# Fitting a helical minibinder to a Crp/Fnr family regulator

A surface that mixes hydrocarbon with charge poses two problems at once: a binder must cover the nonpolar side chains closely while leaving the charged ones water or a suitable partner. The target here, a Crp/Fnr family transcriptional regulator from Gammaproteobacteria, presented such a surface on a largely helical site.

Target sequence: MDAFDQLRKIFSALSGDDRNALLRYATFLHHDGDGVKSGEVVEAAAKENPQGLLRPKNERVVMAIRRLSETYPMLNHDKLLKQSADLMSAHLVSGREAAEVIDELEEIFQSHYQIYIDE

Starting minibinder: NEEEEEIIEELKKEVRKLKDEIDFLEHAIIELKKMKKKLKKLIKKYKKTGSEEAKEKIKKAKKRYKIASEDIKEVKEEIKDVKKELKEVEEKLN

Co-folded model of the target and the binder:
Amino acid sequence: MDAFDQLRKIFSALSGDDRNALLRYATFLHHDGDGVKSGEVVEAAAKENPQGLLRPKNERVVMAIRRLSETYPMLNHDKLLKQSADLMSAHLVSGREAAEVIDELEEIFQSHYQIYIDE
Amino acid sequence: NEEEEEIIEELKKEVRKLKDEIDFLEHAIIELKKMKKKLKKLIKKYKKTGSEEAKEKIKKAKKRYKIASEDIKEVKEEIKDVKKELKEVEEKLN
Repeated sequence: MDAFDQLRKIFSALSGDDRNALLRYATFLHHDGDGVKSGEVVEAAAKENPQGLLRPKNERVVMAIRRLSETYPMLNHDKLLKQSADLMSAHLVSGREAAEVIDELEEIFQSHYQIYIDE
Repeated sequence: NEEEEEIIEELKKEVRKLKDEIDFLEHAIIELKKMKKKLKKLIKKYKKTGSEEAKEKIKKAKKRYKIASEDIKEVKEEIKDVKKELKEVEEKLN
């Protein structure tokens, strides 16, 4: 099966929102590709997008950490482990609210993603 | 052929991501076990005090200890599921 047939099958299985996201990304790649010349331009590495995983209601902190690691597979999880463990301890040992701790976890992962984008 | 090589590279990327996920979850279990140890020490400390305030803190710490134990169980099941997925992807590479 060639790549176009695979893409067609994937596109047909996507929701309307996901189809729009794919089209926006394809349009982005098409315009950026037009500006790159072979051999004389330092080619910028393609940056990976976060996965579109939705935050559940009443999420447990440990499951949020798993969801965020899955959302951002491009990040160095070793660096994120220490910060995630500190927040998990704030919840379990110090008794901070799960939703509040999860909000901070999301901010930490988003901050590291921004650093990845800016590299 | 080029199409086959592209599929193989995508599968290799998936293997790497799944292995990283397992490693991250295994380290999360280690941290949860450390938190259980901290909670057990807090319970022992509060039992020495004996006040009504200490009784409430013991109750909260015991509840959180149980939650941490349940979290470890759940993460272990997630690791099992991710390892199953990893095996399936690795089979496609063979």

The 94-residue binder used two helices. The first laid Phe24 against the target's Ile65, Ser69, His77 and Leu81, and Leu32 and Met35 against the region around the target's Met88. The second offered Asp71, Glu74 and Glu78 to the target's Arg60 and Arg66.

All structures and binding outcomes below were computed, not measured. Each mutant was made from, and compared with, the best design so far, called the baseline. Swaps always refer to binder residues.

## K17E, F24I and A68I

Lys17 formed a salt bridge with the target's Glu48, Phe24 sat between target Ile65 and Leu81, and Ala68 grazed target Leu92. Predicted binding under these swaps was severely impaired, and no reliable pose emerged. Charge reversal opposite Glu48, loss of the aromatic ring or crowding at position 68 could each have contributed.

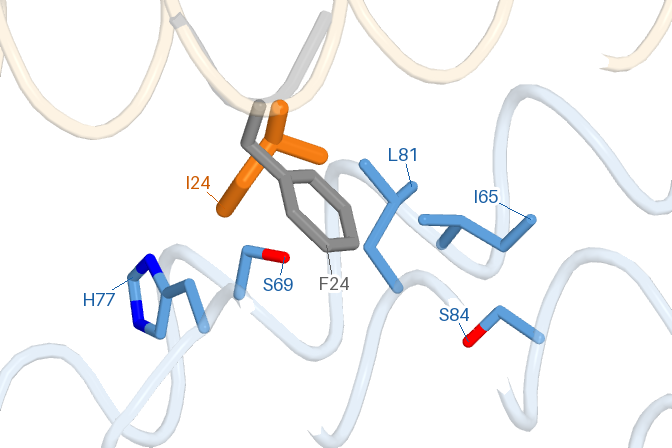
F24I beside target Ile65, Ser69, His77, Leu81 and Ser84, with the old side chain gray, the new one orange and target residues blue. Here and below, any dashes link polar atoms that lie close in one sampled model; only those that persist from model to model count as bonds in the text.

## E3A, F24L and A68S

Glu3 had no steady target contact, while Phe24 and Ala68 lay as before. According to the prediction, this mutant bound far worse than the baseline. Its placement was uncertain, but Phe24 had the most contact to lose, and leucine may have been a poor substitute for its broad, flat ring.

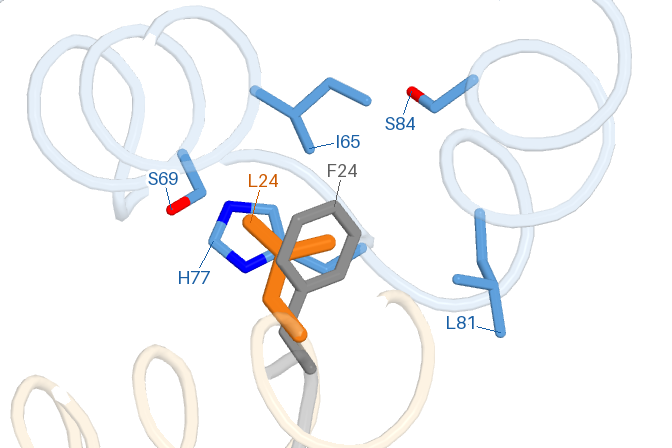
F24L, overlaid on the earlier pose, near target Ile65, Ser69, His77, Leu81 and Ser84.

## E3D and E31T

Glu3 made no lasting contact, and Glu31 rested on the target's Ala85. The predicted effect was reduced binding. Thr31 touched target Ala85 and Met88, and Phe24 reached target Leu80 and Phe109, but binder Glu78 lost its salt bridge to target Arg66. That loss, or threonine's weaker preference for helices, may have outweighed the added packing.

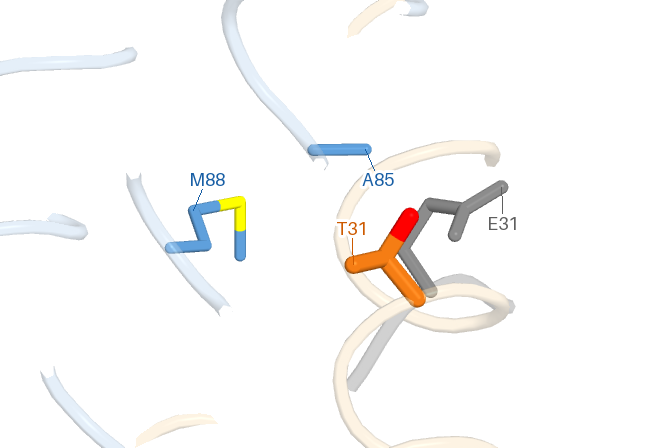
E31T with target Ala85 and Met88.

## F24M and E31R

These swaps replaced the ring lying against target Leu81 and the acid lying against target Ala85. With both in place, predicted binding fell sharply. The model could not place the binder with confidence. Flexible methionine may have filled the ring's space poorly, although the charge reversal could also have been responsible.

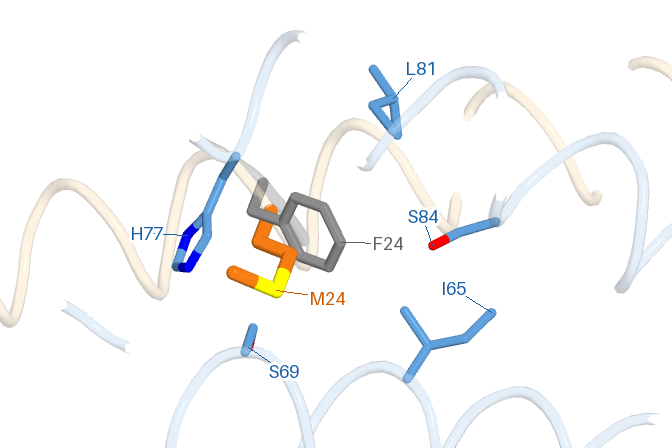
F24M, overlaid on the earlier pose, among target Ile65, Ser69, His77, Leu81 and Ser84.

## E21R and E70D

Binder Glu21 paired with target Arg66 but also lay near the like-charged target Glu70. The binder's own Glu70 only brushed target Arg60. Modelled binding was impaired. Arg21 gained a salt bridge to target Glu70 and a hydrogen bond to target Ser69, while binder Glu74 paired with Arg66 and binder Glu78 approached target Glu70. The new contacts did not explain the decline, though an extra positive charge near Arg66 may have been costly.

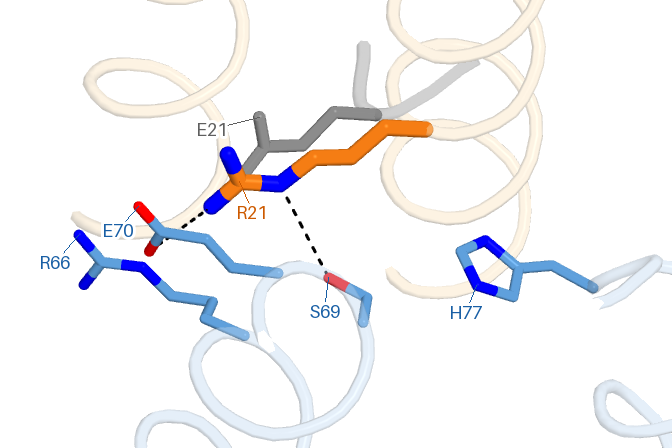
E21R with target Arg66, Ser69, Glu70 and His77.

## D23R

Binder Asp23 lay close to the target's Asp78, a potentially repulsive arrangement. The mutant was predicted to bind about as well as the baseline, which was retained. Arg23 made only glancing contact with Asp78, suggesting that charge mattered little at this edge of the interface.

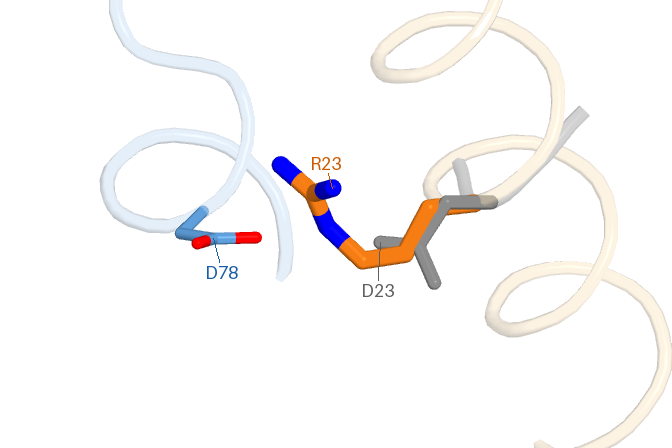
D23R opposite target Asp78.

## I67E

Ile67, on the second helix, packed against the target's Leu92. The prediction was for enhanced binding. Glu67 kept that contact and also packed against and hydrogen-bonded to target His91. Glutamate probably suited the position because its methylene groups could cover the leucine while its carboxylate reached a polar partner. This mutant became the baseline.

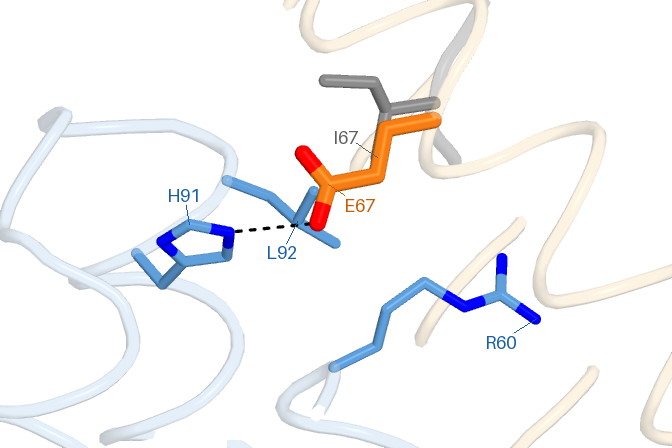
I67E with target Arg60, His91 and Leu92.

## L25Y and E78Q

Both original residues met the target's Arg66, Leu25 through packing and Glu78 through a salt bridge. With the pair swapped, predicted binding fell. Tyr25 hydrogen-bonded to Arg66 and Gln78 packed against it, but neither binder Glu21 nor position 78 now formed a salt bridge with it. The hydrogen bond may have been inadequate compensation, although the two swaps could not be separated here.

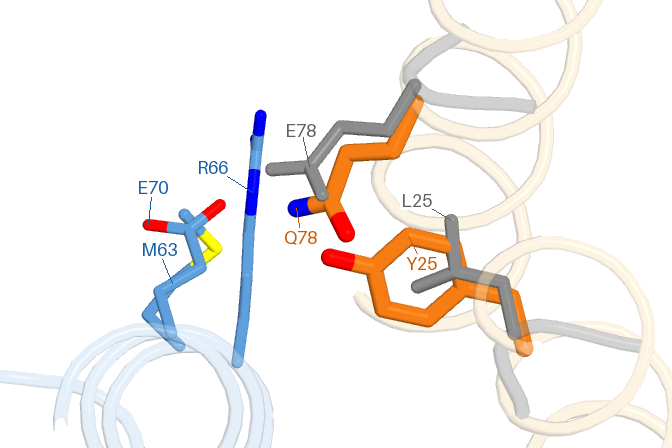
E78Q and L25Y near target Met63, Arg66 and Glu70.

## F24E and A68I

Phe24 still contacted target Ile65, Ser69, His77 and Leu81, and Ala68 lightly touched target Leu92. Predicted binding was greatly impaired, with no dependable pose. Burying a carboxylate among nonpolar side chains would be expensive, but Ile68 was also present in the first mutant and remained another suspect.

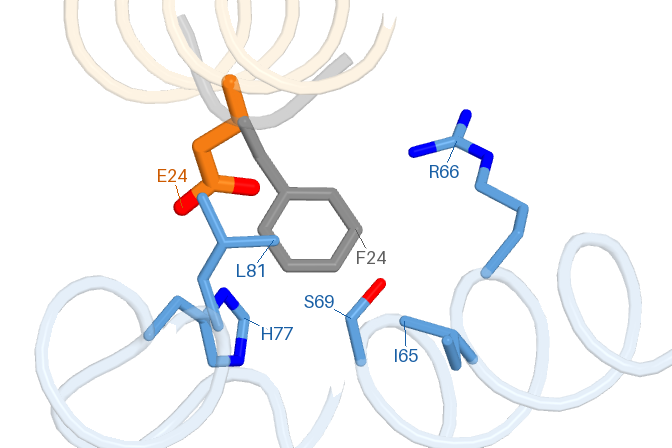
F24E, overlaid on the earlier pose, near target Ile65, Arg66, Ser69, His77 and Leu81.

## L42A, E67L and E78N

Leu42 grazed target Val93, Glu67 hydrogen-bonded to target His91, and Glu78 paired with target Arg66. According to the prediction, the mutant bound far worse than the baseline. No trustworthy structure resulted. Leucine could not have supplied the His91 hydrogen bond, nor asparagine the salt bridge, but the cost could not be assigned to any one swap.

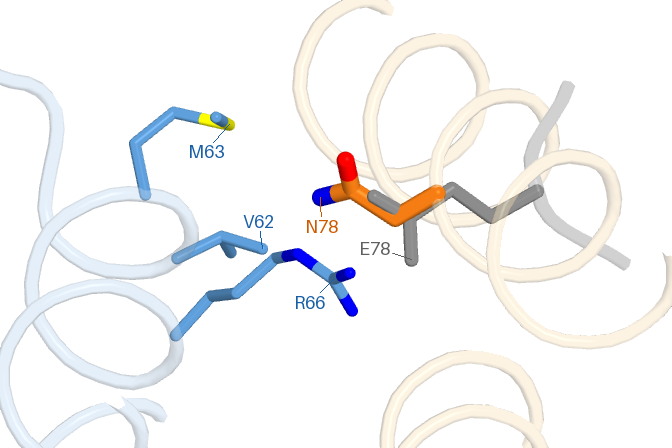
E78N with target Val62, Met63 and Arg66.

## E78Q

Here the Glu78 salt bridge to target Arg66 was the only feature edited. Predicted binding was essentially unchanged, and the baseline stood. Gln78 packed against Arg66, binder Lys17 gained contact with target Pro73, and binder Glu74 lost its bridge to target Arg60. The charge at position 78 thus appeared dispensable, which pointed to Tyr25 as the likelier liability in the earlier pair.

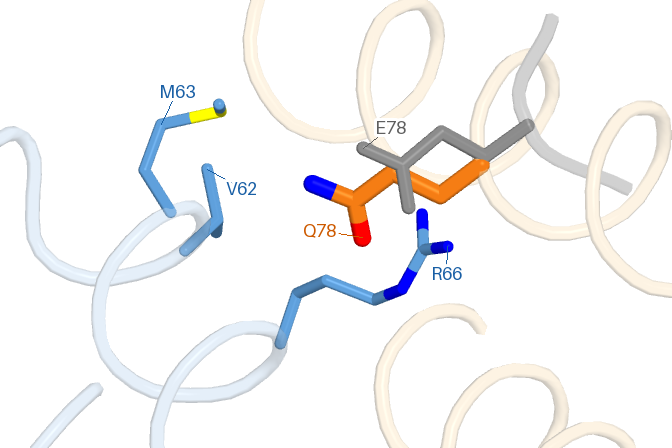
E78Q with target Val62, Met63 and Arg66.

## L42A and A68S

Leu42 and Ala68 made only marginal contact with target Val93 and Leu92, respectively. With these swaps in place, modelled binding dropped. The pose shifted: Ser68 packed on Leu92, binder Met35 lost that contact, Ala42 had no steady partner, and binder Glu21 parted from target Arg66. One or both original residues may have helped position the helices despite touching the target so lightly.

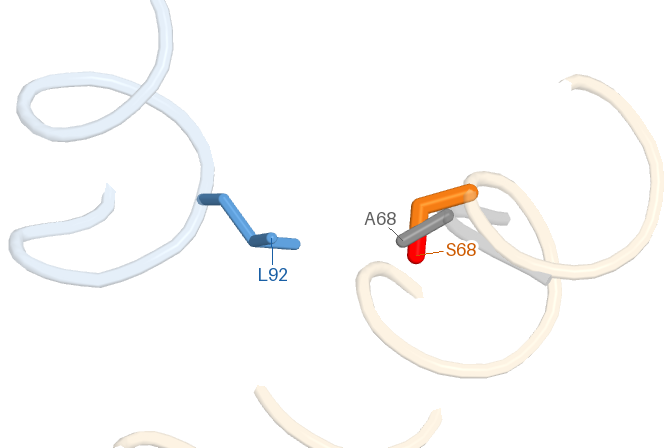
A68S beside target Leu92, with the old binder overlaid on the new pose.

## D23R, F24W and M35I

Asp23 had no steady contact in this baseline. Phe24 occupied its usual site, and Met35 lay against target Met88, Ser89, Leu92 and Val93. Predicted binding under these swaps was improved.

Trp24 kept the phenylalanine's partners, extended to target Leu80, Ser84 and Phe109, and hydrogen-bonded to target Ser69 and the Ile65 backbone. Ile35 retained the methionine's partners, binder Glu31 reached target Met88, and Arg23 found no steady partner. Fuller packing by the larger ring was a plausible explanation, though it was not tested alone. All three swaps entered the baseline.

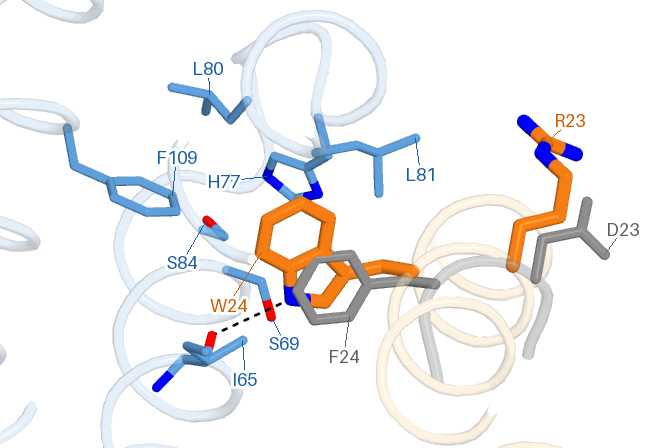
F24W and D23R, with target Ile65, Ser69, His77, Leu80, Leu81, Ser84 and Phe109.

## K13R

Lys13, on the first helix, had no persistent contact with the target. The mutant was predicted to bind much like the baseline and was not carried forward. Arg13 also lacked a steady partner, as might be expected for a conservative swap outside the interface.

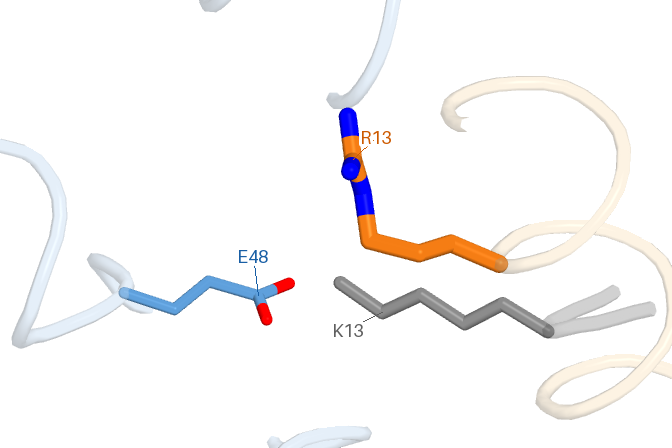
K13R shown with target Glu48.

## L25Y

Leu25 packed against target Arg66, next to the newly installed Trp24. The predicted effect of this swap was a large reduction in binding. Tyr25 again hydrogen-bonded to Arg66, and binder Leu39 reached target Val93, but the Glu21–Arg66 salt bridge and the Trp24 hydrogen bonds disappeared. Both tyrosine mutants had now fared poorly, suggesting that the hydroxyl-bearing ring was awkward to accommodate here.

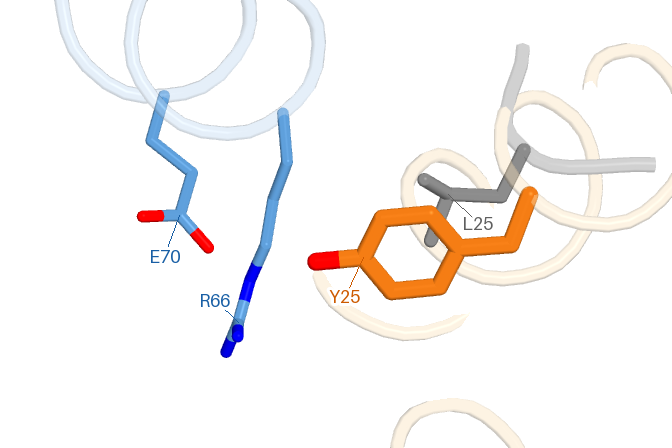
L25Y with target Arg66 and Glu70.

## L25F and A28I

Leu25 rested on target Arg66, and the small Ala28 scarcely reached target Met88. With these swaps in place, predicted binding rose, and both were kept. Phe25 packed on Arg66 and Ile28 on Met88. Binder Glu21 left Arg66 to hydrogen-bond with target His77, while binder Glu74 paired with Arg66.

The Trp24 hydrogen bonds vanished here too, so neither their loss nor that of the Glu21 bridge fully explained the tyrosine result. Phenylalanine may have fitted better without the hydroxyl, or Ile28 may have supplied the gain by filling space beside Met88.

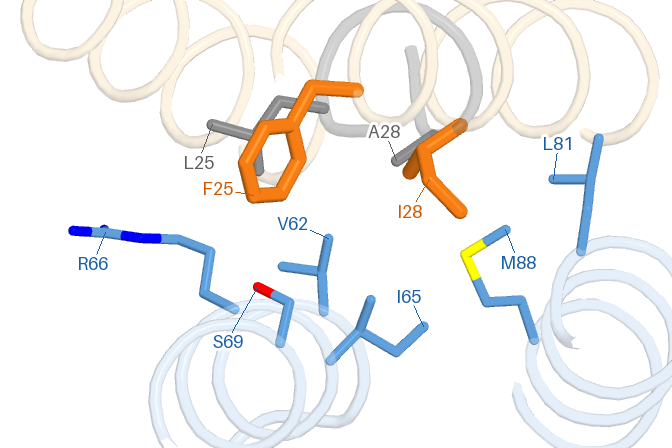
A28I and L25F among target Val62, Ile65, Arg66, Ser69, Leu81 and Met88.

## The resulting design

This last mutant was the best overall, combining D23R, F24W, L25F, A28I, M35I and I67E. It was predicted to bind far better than the starting design, with a confidently modelled interface in which binder Arg23 now paired with target Asp78.

Final minibinder: NEEEEEIIEELKKEVRKLKDEIRWFEHIIIELKKIKKKLKKLIKKYKKTGSEEAKEKIKKAKKRYKEASEDIKEVKEEIKDVKKELKEVEEKLN

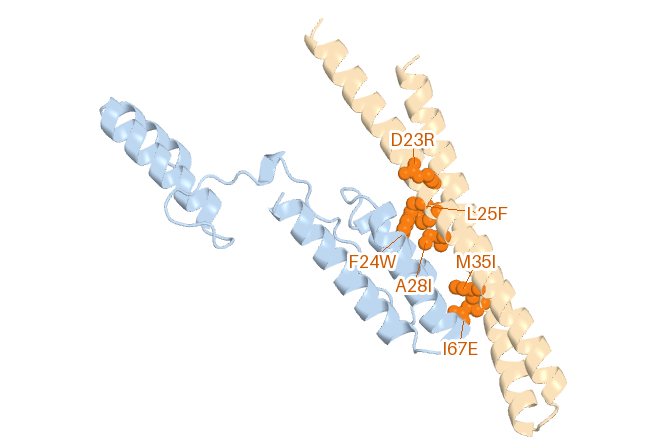
The final complex, with the target pale blue, the binder pale orange and side chains that differ from the start shown as orange spheres.

## What this target wants from a binder

The predictions favored a large aromatic residue at binder position 24, against target Ile65, His77, Leu80 and Leu81. Every mutant with a nonaromatic residue there fared far worse, although each carried other swaps. They also favored nonpolar side chains at 28, 32 and 35 to cover the target's Met88 region, and leucine or phenylalanine at 25 against target Arg66.

On the second helix, the clearest preference was for glutamate at 67, reaching target His91 while covering Leu92. Acids at 71 and 74 complemented the target's arginines, whereas position 78 tolerated glutamine and isolated swaps at 13 and 23 mattered little.

The predictions argued against tyrosine at 25 and, less directly, against arginine at 21, threonine or arginine at 31, and replacing Leu42 or Ala68. A new hydrogen bond or salt bridge did not by itself ensure better predicted binding; the favored mutants preserved or extended nonpolar packing as their polar contacts changed.